The target is a helix-turn-helix domain protein from Eubacteriales, and the sequence used here may be just one domain of it. The site is mostly helical, with a few loop residues, and mixes hydrophobic side chains with polar ones and an aspartate.

Target sequence: MKIKQDKRRFDFHDIGLAIKRAREASGMTQEQLAYIVDRAPRTIMYNENDGQHPSLNTFYQMVTMFDISVDQYFYPSKNKGTIP

The binder is a nanobody, numbered sequentially along its chain, as is the target.

Starting nanobody: QVQLQESGGGLVQAGGSLRLSCAASGTVSPARYEGWYRQAPGKQREWVAGIFSYGMLGYADFVKGRFTISRDNAKNTVFLQMNSLKPEDTAVYYCNRIAKSGWDTPPPWGKGTQVTVSS

Predicted structure:
Amino acid sequence: MKIKQDKRRFDFHDIGLAIKRAREASGMTQEQLAYIVDRAPRTIMYNENDGQHPSLNTFYQMVTMFDISVDQYFYPSKNKGTIP
Amino acid sequence: QVQLQESGGGLVQAGGSLRLSCAASGTVSPARYEGWYRQAPGKQREWVAGIFSYGMLGYADFVKGRFTISRDNAKNTVFLQMNSLKPEDTAVYYCNRIAKSGWDTPPPWGKGTQVTVSS
């Protein structure tokens, strides 16, 4: 049996946009978020706007502080179903 | 719907302290985020401090350890303890909250409470 390599790559753009929306709703600048997570403001800009992957620790900090569920980005649901 | 009422502002000399309160009333659901903001004349509203999810607290860099945000869950009230006040802290202070419905909902704004720090 021949095993194929998994060539999938994670697209961070949707999580990056979710972080951006939460930051903007809280009224913080990218500079302020960068200060909180101890990163350069340009790093936050790339994470939010260009889908650049943060480090695992920075990812953890941002999604937990904003209570962003990440399940939908790793395990997309095919259907939500119609609920009467 | 939730209603927010800021209080505790006033006139204080530089170096003094004030404690601001943000009381929530009406249909109060759990919040994901609660925060304090300020707006000086001719300037845009700026973020001061926030209570984020899972007990995380955040402060703007200009706070430099002088302010402390806290929450009394029994009273549905968020506080901002402001110490070592400076004339540049003079502003109208506002609070807001973002409910469990998420970050896409515009936060309600109250009338604010005036803080004036004399030199």

The nanobody starts with its CDR2 loop against the target's stretch from Thr64 to Asp67, while Arg32 in CDR1 forms a salt bridge with Asp67. Its Tyr33 and Tyr37 meet target Ser26, and its Trp47 covers target Met28, Gln32 and Ile36. From CDR3, Ile98 and Trp103 reach the helix carrying target Ala25.

All structures here are computed, and each effect reflects a model's assessment of the predicted interface, with nothing measured. Every mutant is made from, and compared with, the best design so far, called the current lead.

## Mutant 1: positions 32 and 54

Q: What happens on changing arginine 32 to lysine in CDR1 and tyrosine 54 to threonine in CDR2?

A: Predicted affinity decreases. Lys32 hydrogen-bonds to the backbone of target Asp67 but lacks arginine's salt bridge. Thr54 still touches target Thr64, yet loses tyrosine's packing and hydrogen bond with Asp67. A weaker hold on that aspartate may outweigh the new contacts made by binder Phe52 and Ser53, though either mutation could be responsible.

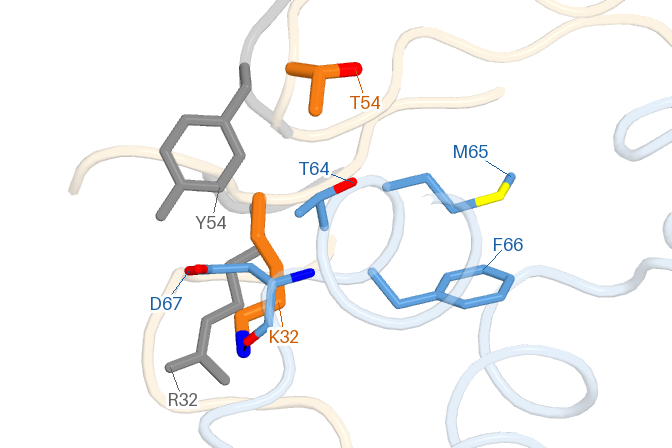
Arginine 32 to lysine and tyrosine 54 to threonine, with old side chains gray, new ones orange and target Thr64 to Asp67 blue. Only one of the repeated predictions is pictured each time, with dashes for its possible hydrogen bonds; the text goes by what most predictions agree on, which may be fewer bonds.

## Mutant 2: position 98

Q: How does isoleucine 98 to serine, in CDR3, fare?

A: Predicted affinity falls sharply. Ile98 rests on target Ala25, and with serine the model cannot place the nanobody reliably. A small polar side chain probably makes a poor cover for alanine's methyl group.

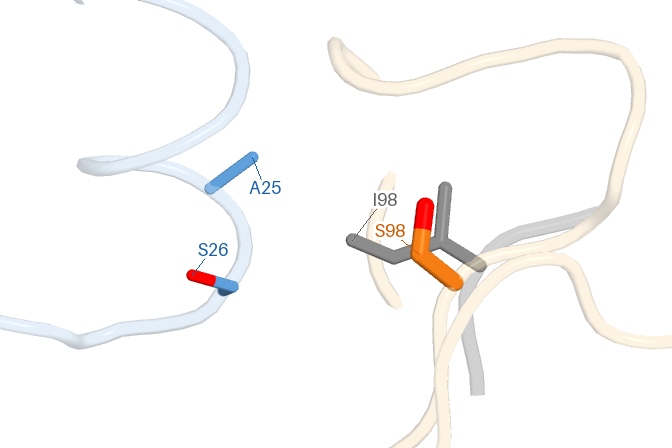
Isoleucine 98 to serine, beside target Ala25 and Ser26.

## Mutant 3: position 53

Q: What does serine 53 to glutamate do in CDR2?

A: The nanobody is less likely to bind, by the model. Ser53 makes a backbone-to-backbone hydrogen bond with target Met65 and lies against Asp67. The mutant has no dependable docked structure, but repulsion between glutamate and that aspartate is a reasonable guess.

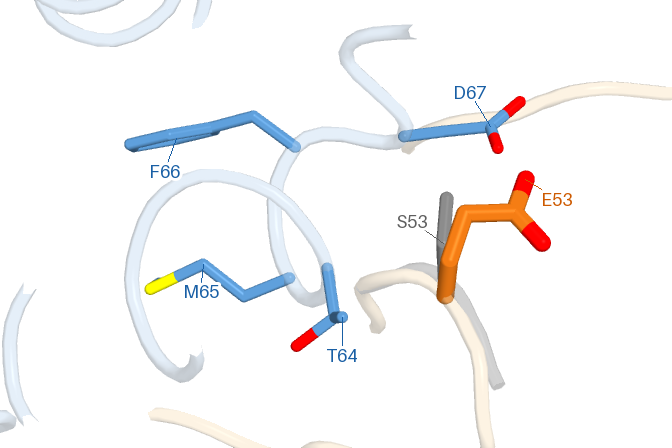
Serine 53 to glutamate, with target Thr64 to Asp67.

## Mutant 4: position 32

Q: And arginine 32 to tyrosine?

A: Predicted affinity is much lower, and the model settles on no convincing complex. An uncharged ring cannot reproduce arginine's salt bridge to target Asp67, and its rigid bulk may also fit badly.

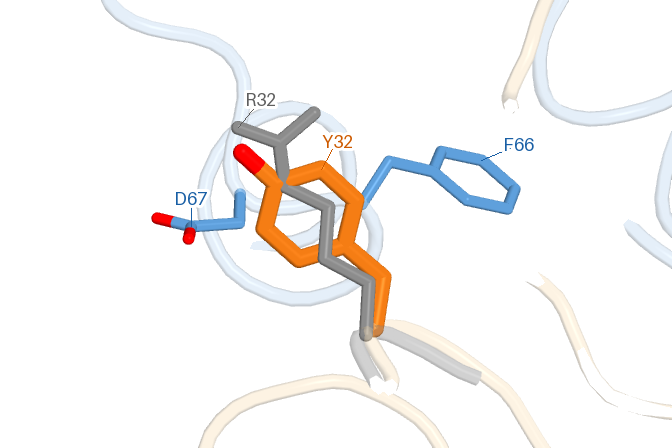
Arginine 32 to tyrosine, near target Phe66 and Asp67.

## Mutant 5: positions 99 and 107

Q: What comes of alanine 99 to proline with proline 107 to threonine, both in CDR3?

A: Predicted affinity increases, and this mutant becomes the current lead. Neither position touches the target consistently, before or after, so direct contacts do not explain the gain. Proline restricts the backbone, and relocating one may favor a useful loop shape.

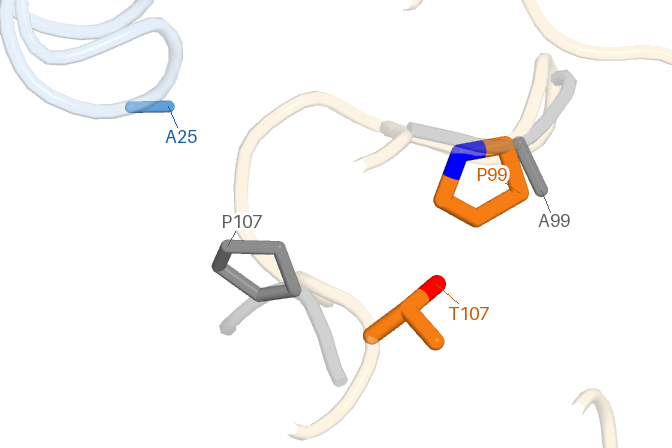
Alanine 99 to proline and proline 107 to threonine, with target Ala25.

## Mutant 6: position 33

Q: What is the effect of tyrosine 33 to serine, in CDR1?

A: Predicted affinity is lower. In the current lead, Tyr33 packs against target Ser26 and hydrogen-bonds to its backbone, whereas the shorter serine only grazes it. Binder Tyr54 also stops packing on target Asp67, so the cost may extend beyond the mutated position.

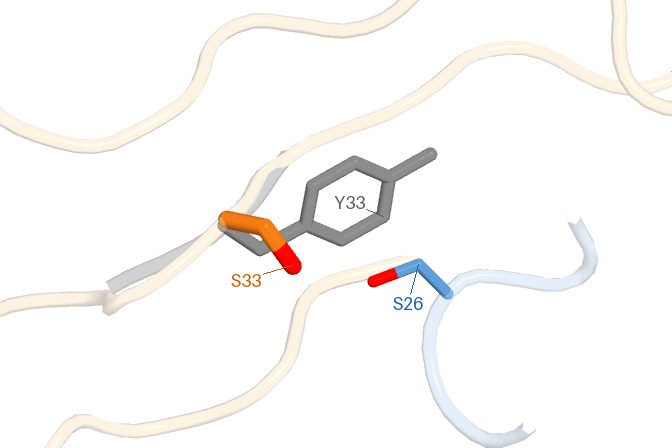
Tyrosine 33 to serine, next to target Ser26.

## Mutant 7: positions 33 and 53

Q: How about tyrosine 33 to asparagine with serine 53 to histidine?

A: By the model, binding becomes less likely. Asn33 hydrogen-bonds to target Ser26 without tyrosine's packing. His53 keeps the backbone bond to target Met65, packs on it and adds a hydrogen bond to Asp67. However, binder Tyr54 loses its hold on Asp67, and Trp103 loses its bond to the backbone of target Phe66. The new contacts seem to come at the expense of existing ones.

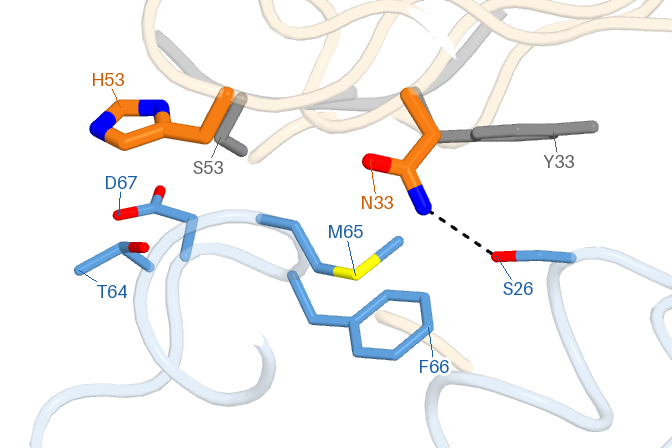
Tyrosine 33 to asparagine and serine 53 to histidine, with target Ser26, Met65 and Asp67.

## Mutant 8: positions 53 and 59

Q: What follows from serine 53 to glutamate plus tyrosine 59 to serine, both in CDR2?

A: Predicted affinity decreases. Glu53 retains the backbone bond to target Met65 but puts a negative charge close to Asp67, and binder Tyr54 loses its contacts with that aspartate. Position 59 only brushes target Tyr35 either way. Since glutamate was unfavorable alone in mutant 3, charge repulsion is the likelier cause.

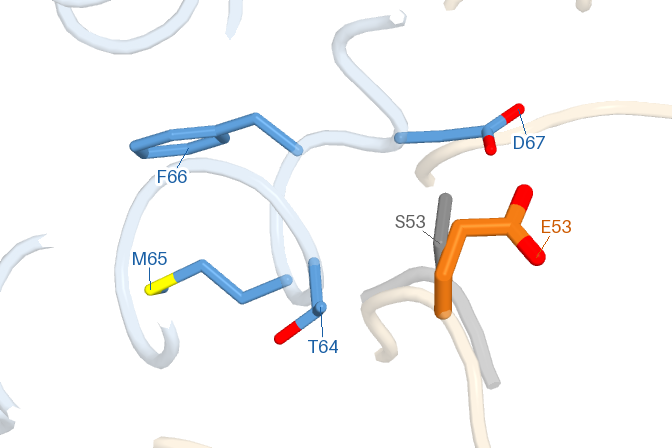
Serine 53 to glutamate, alongside target Thr64 to Asp67.

## Mutant 9: positions 32 and 98

Q: What about arginine 32 to aspartate together with isoleucine 98 to leucine?

A: Predicted affinity drops steeply, with no trustworthy structure to inspect. In the current lead, Arg32 only skims target Phe66 and Asp67, but aspartate would bring like charges near each other. Leucine, branched differently from isoleucine, might also sit less well on target Ala25. The two effects cannot be separated.

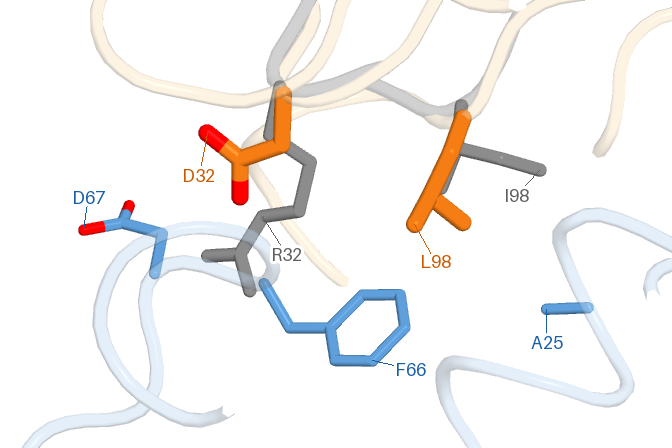
Arginine 32 to aspartate and isoleucine 98 to leucine, overlaid on the earlier design's pose with target Ala25, Phe66 and Asp67.

## Mutant 10: position 53

Q: What happens with serine 53 to alanine?

A: Predicted affinity is higher, making this the current lead. Like serine, Ala53 bonds backbone to backbone with target Met65 and packs on Asp67, so the contacts alone offer no explanation. Perhaps this spot suits a small side chain with no hydroxyl to strip of water.

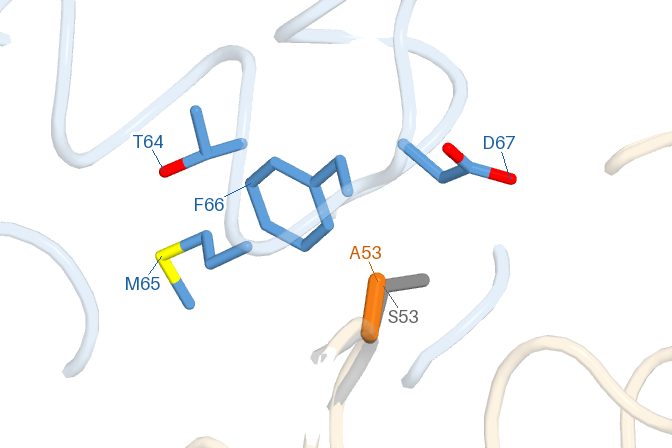
Serine 53 to alanine, against target Thr64 to Asp67.

## Mutant 11: position 58

Q: What does glycine 58 to alanine do in CDR2?

A: Predicted affinity is essentially unchanged. The added methyl turns a glancing contact with target Ile36 into packing, and binder Tyr33 regains a hydrogen bond to the Ser26 backbone that the current lead lacks. These additions bring no clear benefit, and the mutation is not kept.

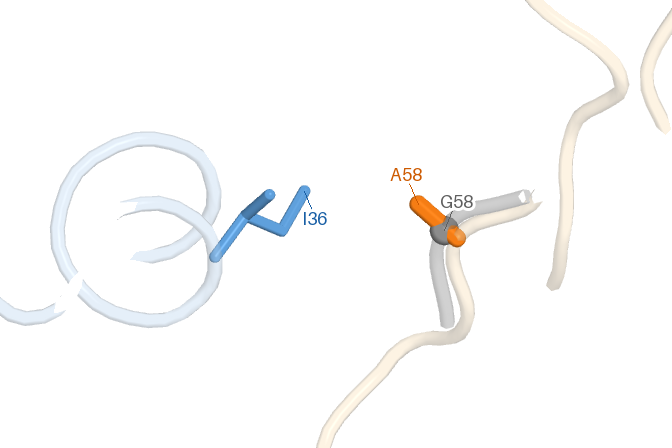
Glycine 58 to alanine, beside target Ile36.

## Mutant 12: positions 56 and 107

Q: How does the nanobody respond to methionine 56 to asparagine, in CDR2, with threonine 107 to proline?

A: It is far less likely to bind, by the model. Met56 packs on target Met65, which the shorter, polar asparagine hardly reaches. The restored Pro107 just brushes target Ala25, and binder Arg32 recovers its salt bridge to Asp67. Lost hydrophobic packing is a plausible cause, but undoing half of mutant 5 may also matter.

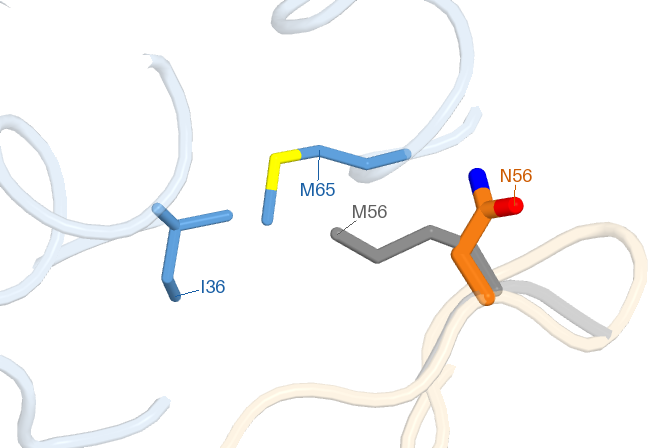
Methionine 56 to asparagine, with target Ile36 and Met65.

## Mutant 13: position 31

Q: What is the effect of alanine 31 to proline, in CDR1?

A: Predicted affinity stays about the same. Neither residue makes lasting contact with the target, and the loop apparently tolerates a stiffer backbone here. The current lead stands.

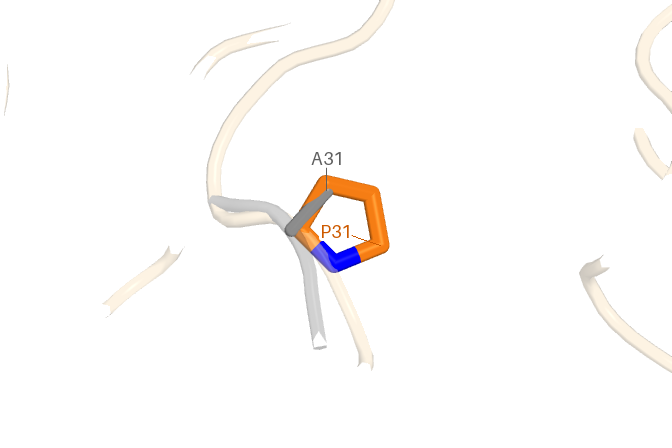
Alanine 31 to proline, with no target residue close enough to draw.

## Mutant 14: positions 32 and 56

Q: What comes of arginine 32 to lysine with methionine 56 to glycine?

A: There is a large decrease in predicted affinity. Lys32 engages target Asp67 more closely than arginine did, with packing, a salt bridge and a hydrogen bond to its backbone. Gly56, however, has no side chain to cover target Met65. Binder Tyr54 shifts onto Met65, giving up Thr64 and its bond to Asp67, while Phe52 and Trp103 gain some packing. As in mutant 12, a salt bridge does not rescue a design lacking a hydrophobic residue 56.

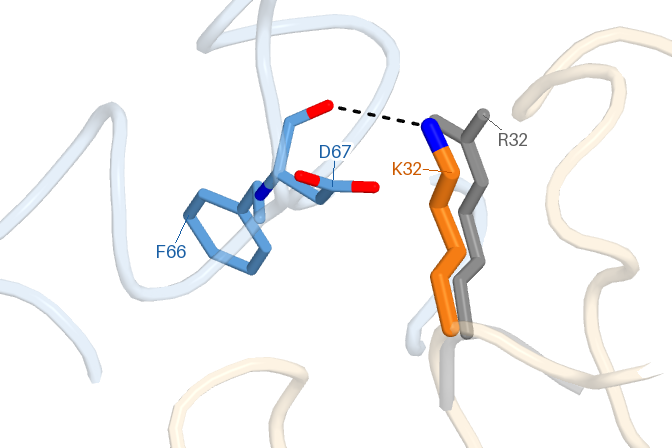
Arginine 32 to lysine, near target Phe66 and Asp67.

## Mutant 15: positions 56 and 58

Q: How about methionine 56 to isoleucine with glycine 58 to alanine?

A: Predicted affinity increases, and both mutations pass into the current lead. Ile56 keeps the packing on target Met65, Ala58 packs on Ile36, and binder Tyr33 again bonds to the Ser26 backbone. Alanine alone was neutral in mutant 11, which points to isoleucine, by itself or in combination. Its branched side chain may offer a similar hydrophobic contact with less flexibility to lose.

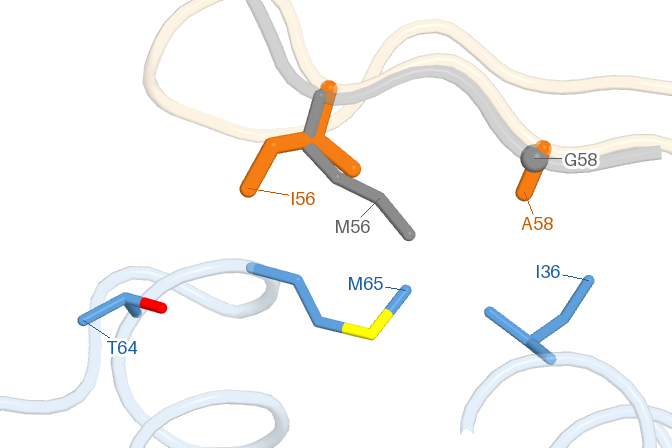
Methionine 56 to isoleucine and glycine 58 to alanine, with target Ile36, Thr64 and Met65.

## Mutant 16: positions 33 and 52

Q: What follows from tyrosine 33 to leucine with phenylalanine 52 to proline, in CDR1 and CDR2?

A: Predicted affinity is far lower, and the docking becomes uncertain. Phe52 normally covers the target's hydrophobic cluster of Met28, Met65 and Phe66. Proline is smaller and could distort CDR2, while leucine cannot supply Tyr33's hydrogen bond to target Ser26. Either could contribute.

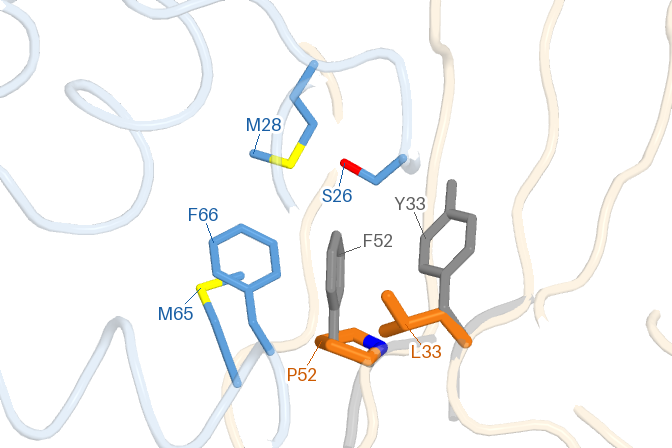
Tyrosine 33 to leucine and phenylalanine 52 to proline, overlaid on the earlier design's pose with target Ser26, Met28, Met65 and Phe66.

## Mutant 17: position 52

Q: And phenylalanine 52 to histidine?

A: The model finds binding much less likely and gives no reliable placement. Histidine retains a flat ring, but a smaller, more polar one. This single mutation suggests that target Met28, Met65 and Phe66 need a large nonpolar partner.

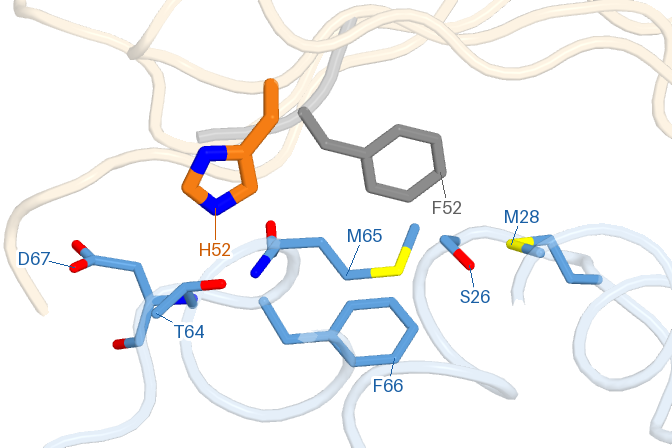
Phenylalanine 52 to histidine, overlaid on the earlier design's pose with target Met28, Met65 and Phe66.

## Mutant 18: positions 33 and 54

Q: What happens with tyrosine 33 to histidine and tyrosine 54 to glutamate?

A: Predicted affinity decreases sharply. His33 still packs on target Ser26, now joined by binder Phe52, but loses the hydrogen bond to its backbone. Glu54 keeps contact with target Thr64 and loses the bond to Asp67. Replacing a hydrogen-bond donor with an acid near an aspartate is a likely problem, though it is not tested alone.

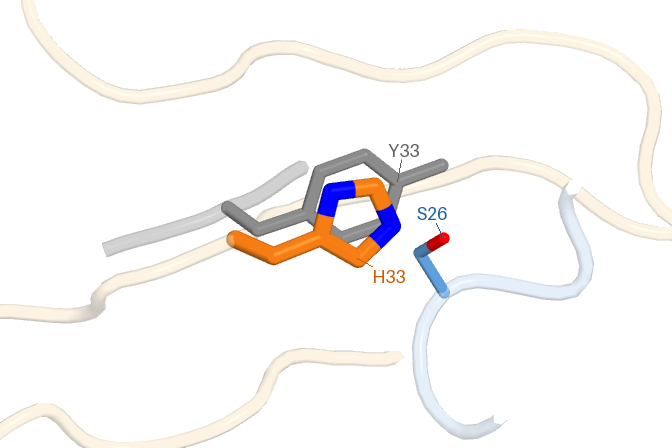
Tyrosine 33 to histidine, next to target Ser26.

## Mutant 19: position 33

Q: How does tyrosine 33 to alanine fare?

A: Predicted affinity holds roughly level, and the current lead stays. Ala33 has no persistent target contact, and binder Trp103 loses its bond to the Phe66 backbone. Meanwhile, binder Phe52 picks up target Ser26 and Arg32 forms its salt bridge with Asp67, which may compensate. Tyrosine thus looks dispensable here, although serine was unfavorable in an earlier lead.

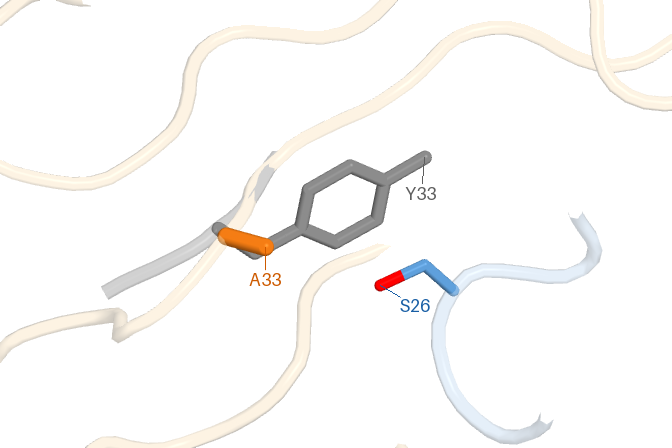
Tyrosine 33 to alanine, beside target Ser26.

## What the predictions favor

The best design is mutant 15, with a confidently modelled interface and much higher predicted affinity than the start. It carries serine 53 to alanine, methionine 56 to isoleucine, glycine 58 to alanine, alanine 99 to proline and proline 107 to threonine.

Final nanobody: QVQLQESGGGLVQAGGSLRLSCAASGTVSPARYEGWYRQAPGKQREWVAGIFAYGILAYADFVKGRFTISRDNAKNTVFLQMNSLKPEDTAVYYCNRIPKSGWDTPTPWGKGTQVTVSS

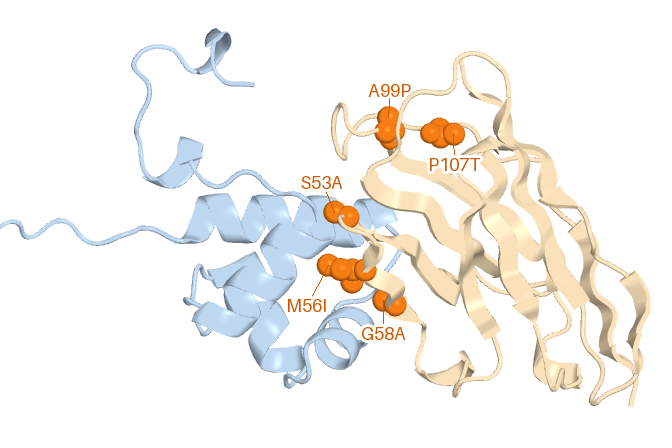
The final complex, with the target pale blue, the binder pale orange and side chains that differ from the start as orange spheres.

The predictions favor hydrophobic cover for this site: binder Phe52 over target Met28, Met65 and Phe66, Ile56 on Met65, and Ile98 on Ala25. Binder Tyr37, Trp47, Asp61 and Trp103 also line the interface, but are never varied. In CDR3, Pro99 and Thr107 are favored as a pair despite making no steady contact.

Near target Asp67, the model prefers a small alanine at binder position 53, whose backbone pairs with Met65, and a tyrosine at 54 to hydrogen-bond with the aspartate. Arg32 is worth keeping even though its salt bridge comes and goes, while position 33 has some latitude. The changes to avoid, on these predictions, are acidic side chains at 32, 53 or 54, tyrosine at 32, and small or polar replacements at 52, 56 and 98.